# Reshaping a minibinder against an actinomycete nitroreductase

A glutamate on a surface loop of an Actinomycetes nitroreductase lay in the middle of this binding site, offering a charge to pair with, a side chain to rest against and a backbone to hydrogen-bond. Facing it was a minibinder of 64 residues.

Target sequence: MKRIRRKGGGKLMGMNALVLTTTGRKSGEPRESPVGWFPGQDGSWIIVASAAGAAKNPAWYYNLSAHPDKAQVQIGSRKVDVVAEQLHGEERIGAWRQITTAAPRFAQYQVKTDRELPIIRLIPRSPD

Starting binder: QKNSRFRNPNDDLIAEFLRKLKKSGKKFSEAEKLALFKKYIKSRGFKRLPKSLAKRFKAAVKKQ

Structure prediction before any mutation:
């Protein structure tokens, strides 16, 4: 994770990566996870709950489900509070096409699992 | 955000497929719906129809 927090950011398995901080669904404690990301609309980030093709969703998916507005991303020195939303329908289909084009290994992750991989948009929060 | 609700993507997959069939205006038997669904999920990146997804699909078809 130190590499991802460096000025300019870092890569995870050849992908752009961020540090996602979520709020534990039961504990309320902050949880940090390195996650590959793709560009989203209006400065948002797209992440995939693939867990490299593991059978279960990663813990951060459930934490975001419980506390979607208590999350933060860090890319290099930049820290941004975010709100998470899950993509559905045509929006998910479009995002999946872009993801598998940019990073074909995600198609292999889907082949390995019996769950459709959730796709999450992280939207920068505006200060009040 | 109002549309941030998380839900099981398999339920979304089934609902979207069934909406596409309804929009076609054609009637399908349960067996035909299952066969078409098997093709549809391959387009979403599945290798085959998992048992858990098949069970969810059959339950959803019966509710129609």
């Amino acid at each position: 994770m130190k590499r991802i927090r460096r000025k300019g950011g870092g890569k995870l398995m050849g992908m752009n990566a961020l540090v996602l901080t979520t709020t534990g669904r039961k504990s309320g404690e902050p949880r940090e996870s390195p996650v590959g990301w793709f560009p989203g609309q209006d400065g948002s980030w797209i992440i995939v709950a693939s867990a490299a093709g593991a059978a279960k969703n990663p813990a951060w998916y459930y934490n975001l489900s419980a506390h979607p507005d208590k999350a933060q991303v860090q890319i290099g020195s930049r820290k941004v509070d975010v709100v998470a939303e899950q993509l559905h329908g045509e929006e998910r289909i479009g995002a999946w096409r872009q993801i598998t084009t940019a990073a074909p290994r995600f198609a292999q992750y889907q082949v390995k699992t019996d769950r459709e991989l959730p796709i999450i948009r992280l939207i920068p929060r505006s200060p009040d | 955000q109002k549309n941030s609700r998380f839900r099981n993507p398999n339920d979304d997959l089934i609902a979207e497929f069934l909406r596409k069939l309804k929009k076609s205006g054609k009637k399908f038997s349960e067996a035909e719906k299952l066969a078409l669904f098997k093709k549809y999920i391959k387009s979403r990146g599945f290798k085959r129809l998992p048992k858990s997804l098949a069970k969810r699909f059959k339950a959803a078809v019966k509710k129609q």

All structures were predicted, and every binding outcome was computed from them rather than measured.

In the starting model, that glutamate, target E116, formed a salt bridge with binder R44 and was surrounded by binder P9, N10, L13 and F46. Nearby, F6 in the binder's N-terminal loop nestled among target residues including Y61, L64 and I120. Each mutant below was made from the best design so far, called the parent. Target residues are always marked as such; all others belong to the binder.

## Q1F + R7L + D12H

The set Q1F + R7L + D12H was predicted to underperform the parent. Q1 had no stable partner, but R7 in the loop and D12 in the first helix both lay against target H88, with D12 hydrogen-bonding to it. The mutant could not be placed reliably on the target, so disruption around that histidine is only a possible cause.

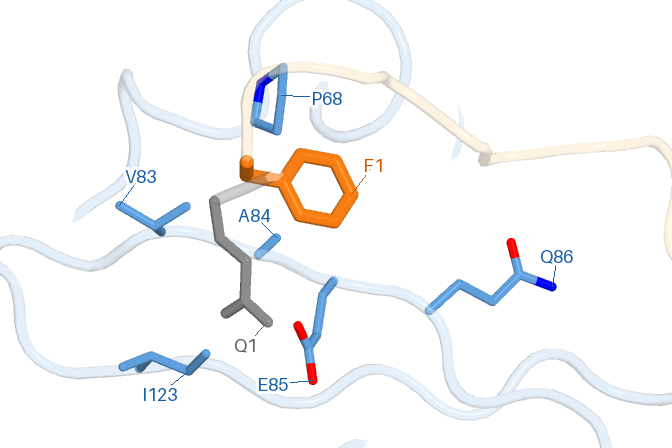
Q1F is shown near target P68, E85 and Q86, with the old side chain gray, the new one orange and target residues blue. Dashes in these pictures mark polar contacts in a single prediction; some don't hold up in repeat predictions, and the text doesn't count them.

## R7K + E16R + F46Y

Here R7K + E16R + F46Y was examined, and predicted binding was diminished. R7K kept its charge, and E16R could in principle have relieved repulsion from target E90. F46, in the loop after the second helix, had fitted against target Q110 and D114 through E116, where an added hydroxyl might be awkward. No dependable complex emerged to separate these effects.

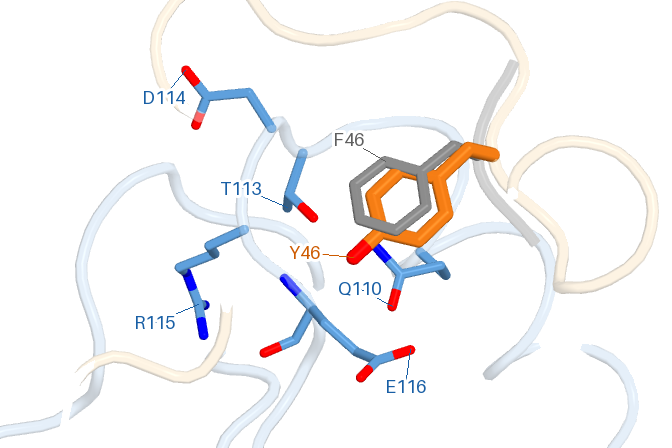
F46Y is overlaid on the parent's pose beside target Q110 and T113 through E116.

## Q1M + R7P + L13V

Modeling suggested that, upon Q1M + R7P + L13V, the binder roughly retained its affinity. M1 only grazed target D69, while the smaller V13 still rested on target E116. P7 kept the backbone hydrogen bond to target Q86, so that bond did not require arginine. The backbone of F6 gained a bond to target S65 as that of R5 lost one to target H88, perhaps an even trade. The parent was kept.

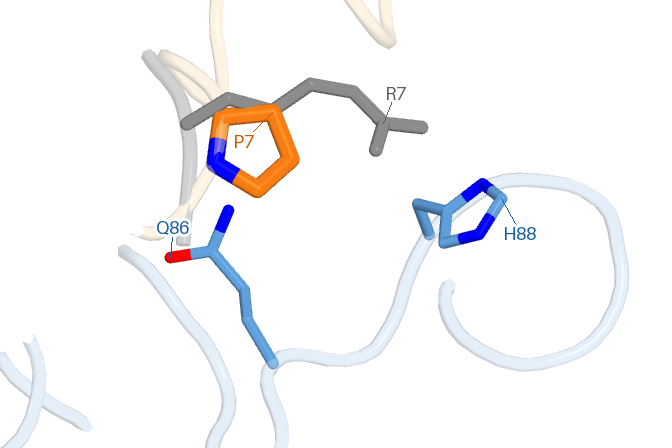
R7P is shown with target Q86 and H88.

## N3V + R44Q + P50Q

Once N3V + R44Q + P50Q was introduced, the design became a weaker binder in the prediction, with no trustworthy bound arrangement. N3 had merely brushed target Q86, whereas P50 had leaned on target D114. R44, in the second helix, had contacted target I93 as well as pairing with target E116. Neutral glutamine cannot form that salt bridge, a plausible part of the loss.

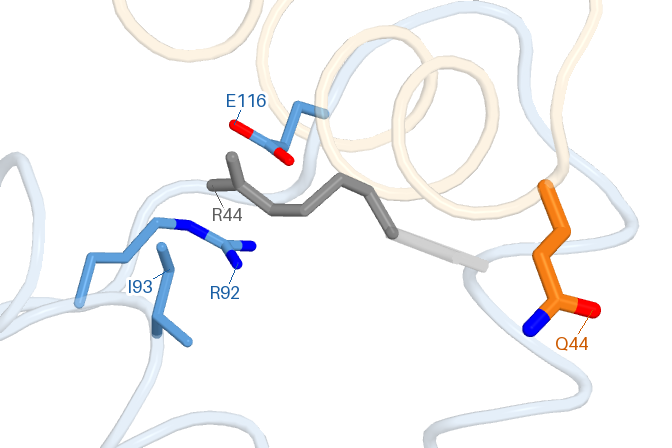
R44Q is overlaid on the parent's pose among target R92, I93 and E116.

## Q1K + R44M + S52A

The combination Q1K + R44M + S52A fell below the parent in computed binding. Q1 and S52 had made little or no contact, which points toward position 44. Methionine could preserve greasy contact with target I93 but offers no charge to target E116. The mutant's placement was uncertain, leaving this an inference.

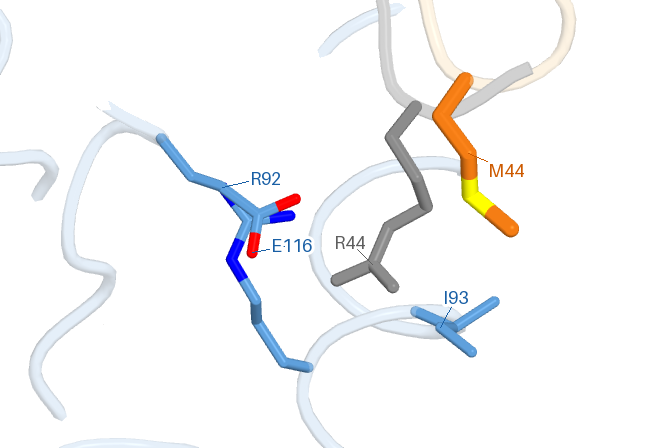
R44M is superimposed on the parent's pose with target R92, I93 and E116.

## N3H + Y40W + F46T

When N3H + Y40W + F46T was examined, modeled binding declined. N3 and Y40 had been at the fringe, near target Q86 and I93 respectively. Short, branched threonine probably could not cover the stretch of target loop that the F46 ring had spanned, although no reliable structure was available to check this.

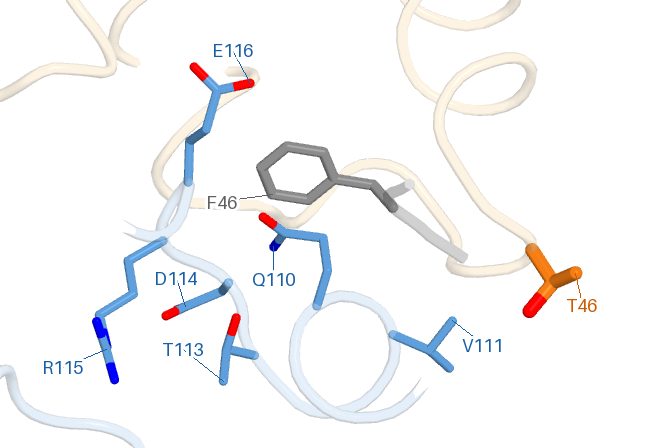
F46T is laid onto the parent's pose near target Q110, D114, R115 and E116.

## S4L + R5K + R7P

Modeling suggested that, upon S4L + R5K + R7P, the binder gained affinity. Its N-terminal loop changed partners. Whereas S4 had touched target E85, L4 lay against target S65 and A66. Position 5 exchanged its backbone bond to target H88 for main-chain pairing with target S65 and contact with target P68. The F6 backbone also bonded to target S65, and P7 held on to target Q86, though D12 drew back from target H88.

Proline restricts a backbone and leucine adds nonpolar surface, so together they may have settled the loop in this position. R7P had earlier appeared without a net gain, which suggests that its companions mattered. This mutant became the parent.

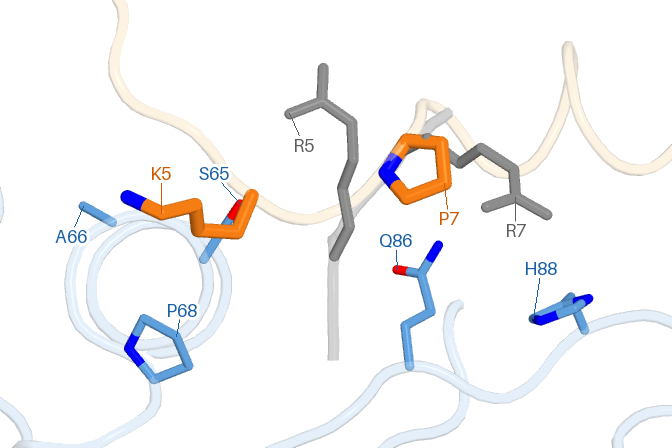
R5K and R7P are shown with target S65, A66, P68, Q86 and H88.

## L4P + D12H + R44E

With L4P + D12H + R44E in place, the design was predicted to be a far weaker binder and found no convincing position. Proline removed the leucine that had met target S65 and A66, while D12 had only marginal contacts in this parent. R44E put a negative charge where a positive one had faced target E116, probably turning attraction into repulsion.

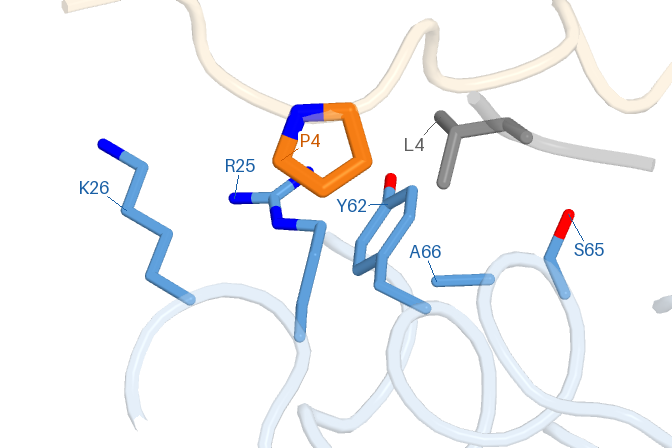
L4P is overlaid on the parent's pose near target R25, S65 and A66.

## L4S + P7A

The pair L4S + P7A underperformed the parent in the prediction. The loop returned toward its original partners: S4 hydrogen-bonded to target E85 and Q86, and K5 left target S65 for target H88. The A7 backbone bonded to target Y61 and Q86, and K2 gained a salt bridge to target E91 while nearing the like-charged target R121. These new polar contacts apparently did not repay the loss of the arrangement along target S65.

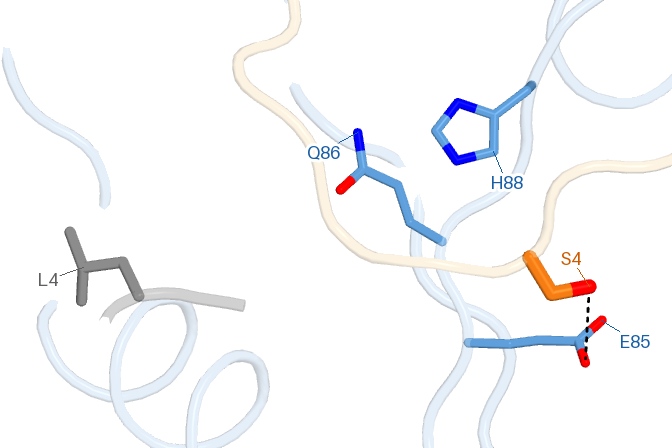
L4S is shown beside target E85, Q86 and H88, with the parent laid onto the mutant's pose.

## L13M + I41V + K51P

Here L13M + I41V + K51P was examined, and predicted binding was enhanced. The contacts do not explain why: M13 touched target E116 more lightly than leucine had, and positions 41 and 51 had no lasting target contact before or after. Proline at the start of the third helix might have helped shape the binder itself. All three replacements were carried forward.

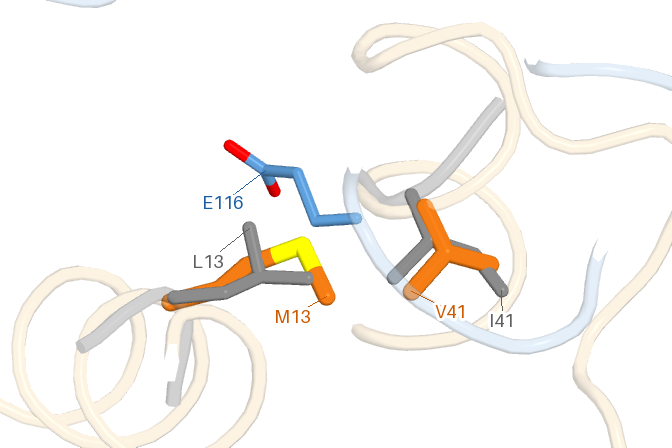
L13M and I41V are shown with target E116.

## D12E + M13L + F46P

Modeling suggested that, upon D12E + M13L + F46P, the binder lost much of its affinity, and its placement became unreliable. M13L restored a residue that earlier parents had carried. D12E lengthened a side chain that had hydrogen-bonded to target H88. F46P removed the aromatic ring that had lain against the target's loop and constrained the binder's backbone, making it a likely contributor.

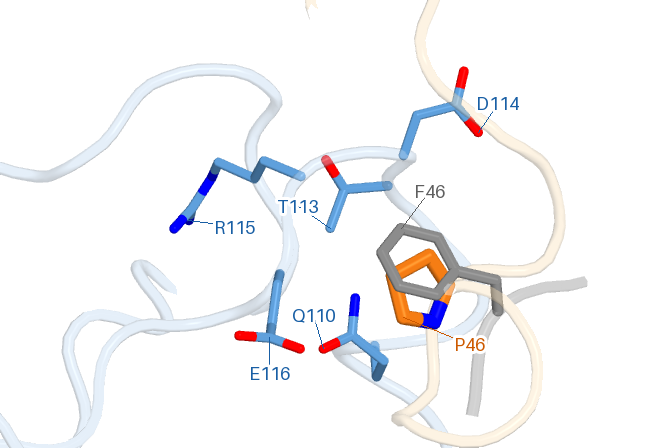
F46P is shown against target Q110 and T113 through E116.

## P9E + D12H + G45Y

Once P9E + D12H + G45Y was introduced, the design became a much weaker binder by computation. P9, at the start of the first helix, had rested on target E116 and P118, so glutamate there risked repulsion. D12H altered the partner of target H88, and tyrosine added bulk where G45 had skimmed target A107, Q110 and V111. Without a credible complex, any of these could have been responsible.

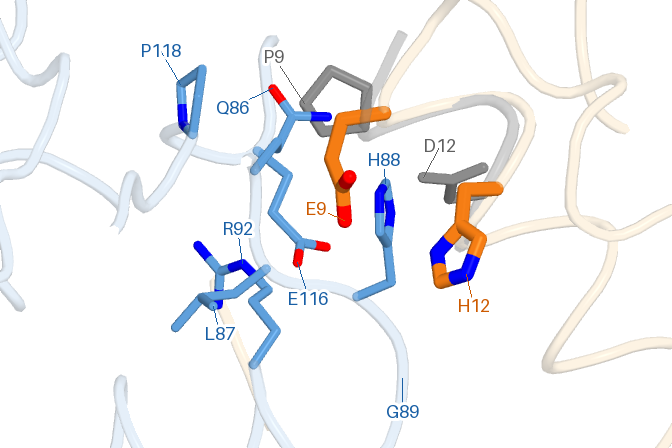
P9E and D12H are overlaid on the parent's pose near target H88, E116 and P118.

## S43I + K58E

The pair S43I + K58E was predicted to outperform the parent. In the second helix, I43 made glancing contact with target W96 where serine had no steady partner. Position 58, in the third helix, stayed out of the interface. Elsewhere, M13 settled against target E116 and S52 gained a hydrogen bond to target D114, so the benefit may have been indirect. Both replacements passed into the new parent.

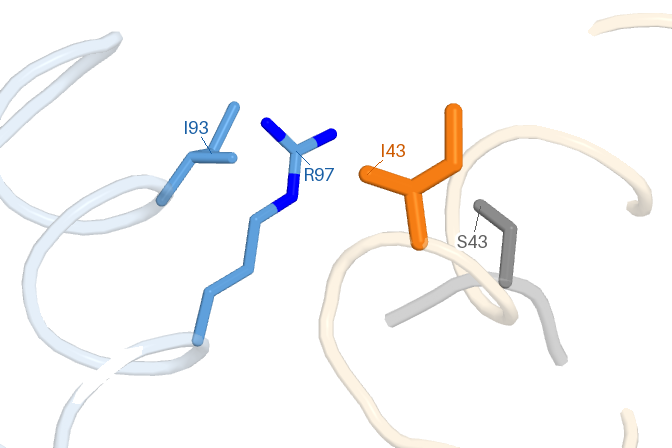
S43I is shown near target I93 and R97.

## E16R + R44E + S52Q

When E16R + R44E + S52Q was examined, modeled binding was greatly diminished. E16 had only brushed target G89, but the other replacements put the salt bridge to target E116 and the hydrogen bond to target D114 at stake. No clear binding mode remained, consistent with a poor match to this acidic loop.

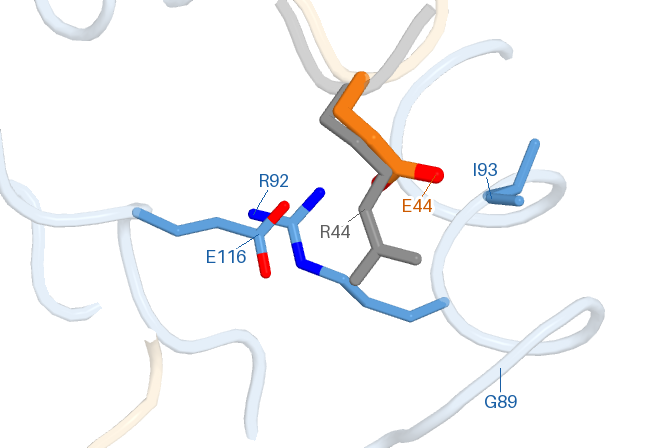
R44E is laid onto the parent's pose with target G89, R92, I93 and E116.

## F6S + N10S + I43E

Modeling suggested that, upon F6S + N10S + I43E, the binder lost affinity sharply. F6 had filled a broad, partly nonpolar pocket, whereas S6 scarcely reached target Y61. N10 had bonded to the backbone of target D114 and E116, and the shorter S10 kept only the former. E43 lightly touched target I93. The binder shifted, with L4 moving onto target L64, A84 and E85 and K5 losing its main-chain pairing with target S65. Emptying the pocket plausibly drove this rearrangement, although F6S was never tested alone.

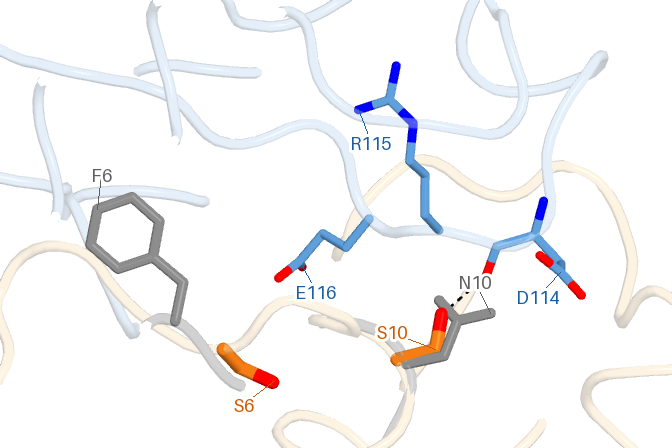
F6S and N10S are shown with target D114, R115 and E116, the parent laid onto the mutant's pose.

## K2S + K5R + R44E

After K2S + K5R + R44E was introduced, the design was expected to be a far weaker binder and could not be positioned with confidence. K2 had no regular partner, and K5R preserved the charge at a position that hydrogen-bonded through its backbone. Charge reversal opposite target E116 was therefore the likeliest cause, in keeping with the other R44E mutants.

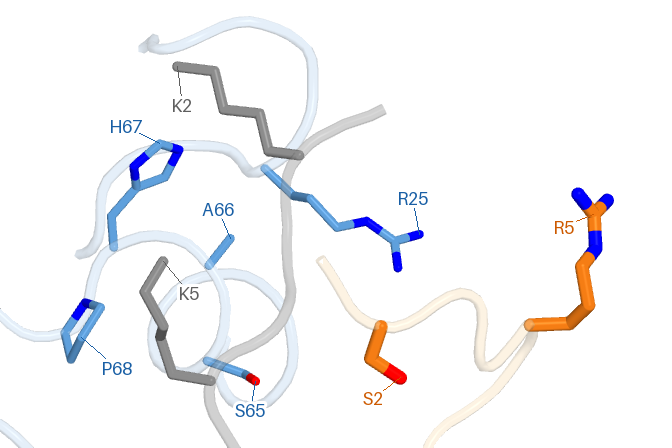
K5R and K2S are overlaid on the parent's pose near target R25 and S65 through P68.

## The resulting design

The best design was the parent established by S43I + K58E. It carried S4L + R5K + R7P + L13M + I41V + S43I + K51P + K58E, had a confidently modeled interface and was predicted to bind far better than the start.

Final sequence: QKNLKFPNPNDDMIAEFLRKLKKSGKKFSEAEKLALFKKYVKIRGFKRLPPSLAKRFEAAVKKQ

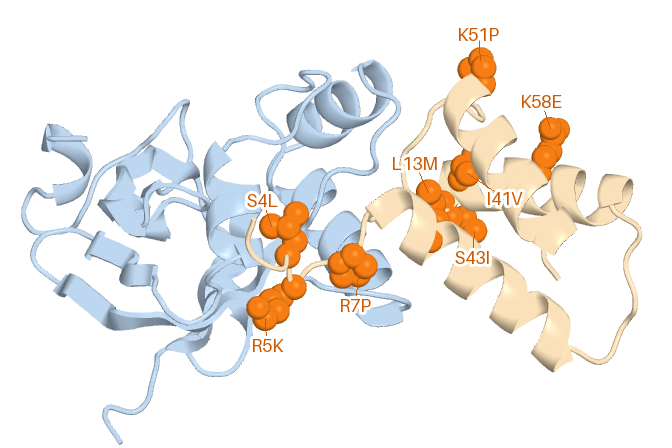
The whole final complex is shown with the target pale blue, the binder pale orange and side chains that differ from the start as orange spheres.

## What this target wants from a binder

Because replacements always came in groups, preferences at single positions remain inferences. The predictions favored two aromatic anchors: F6 in the pocket lined by target Y61, L64 and I120, and F46 against target Q110 and D114 through E116. Around F6, they favored a nonpolar L4 and a rigid P7, with the backbone of K5 and F6 hydrogen-bonded to target S65.

Near target E116, the predictions favored a positive R44 for the salt bridge, a compact, uncharged P9 and an N10 amide able to reach the target's backbone. Position 13 accepted several nonpolar side chains, with methionine in the best design. Short polar residues completed the edges, D12 at target H88 and S52 at target D114.

The models argued against shrinking either of those phenylalanines, replacing D12, or adding bulk at G45. Most consistently, they disfavored losing the positive charge at position 44: predicted binding fell in each mutant that neutralized it and fell steeply in each that reversed it.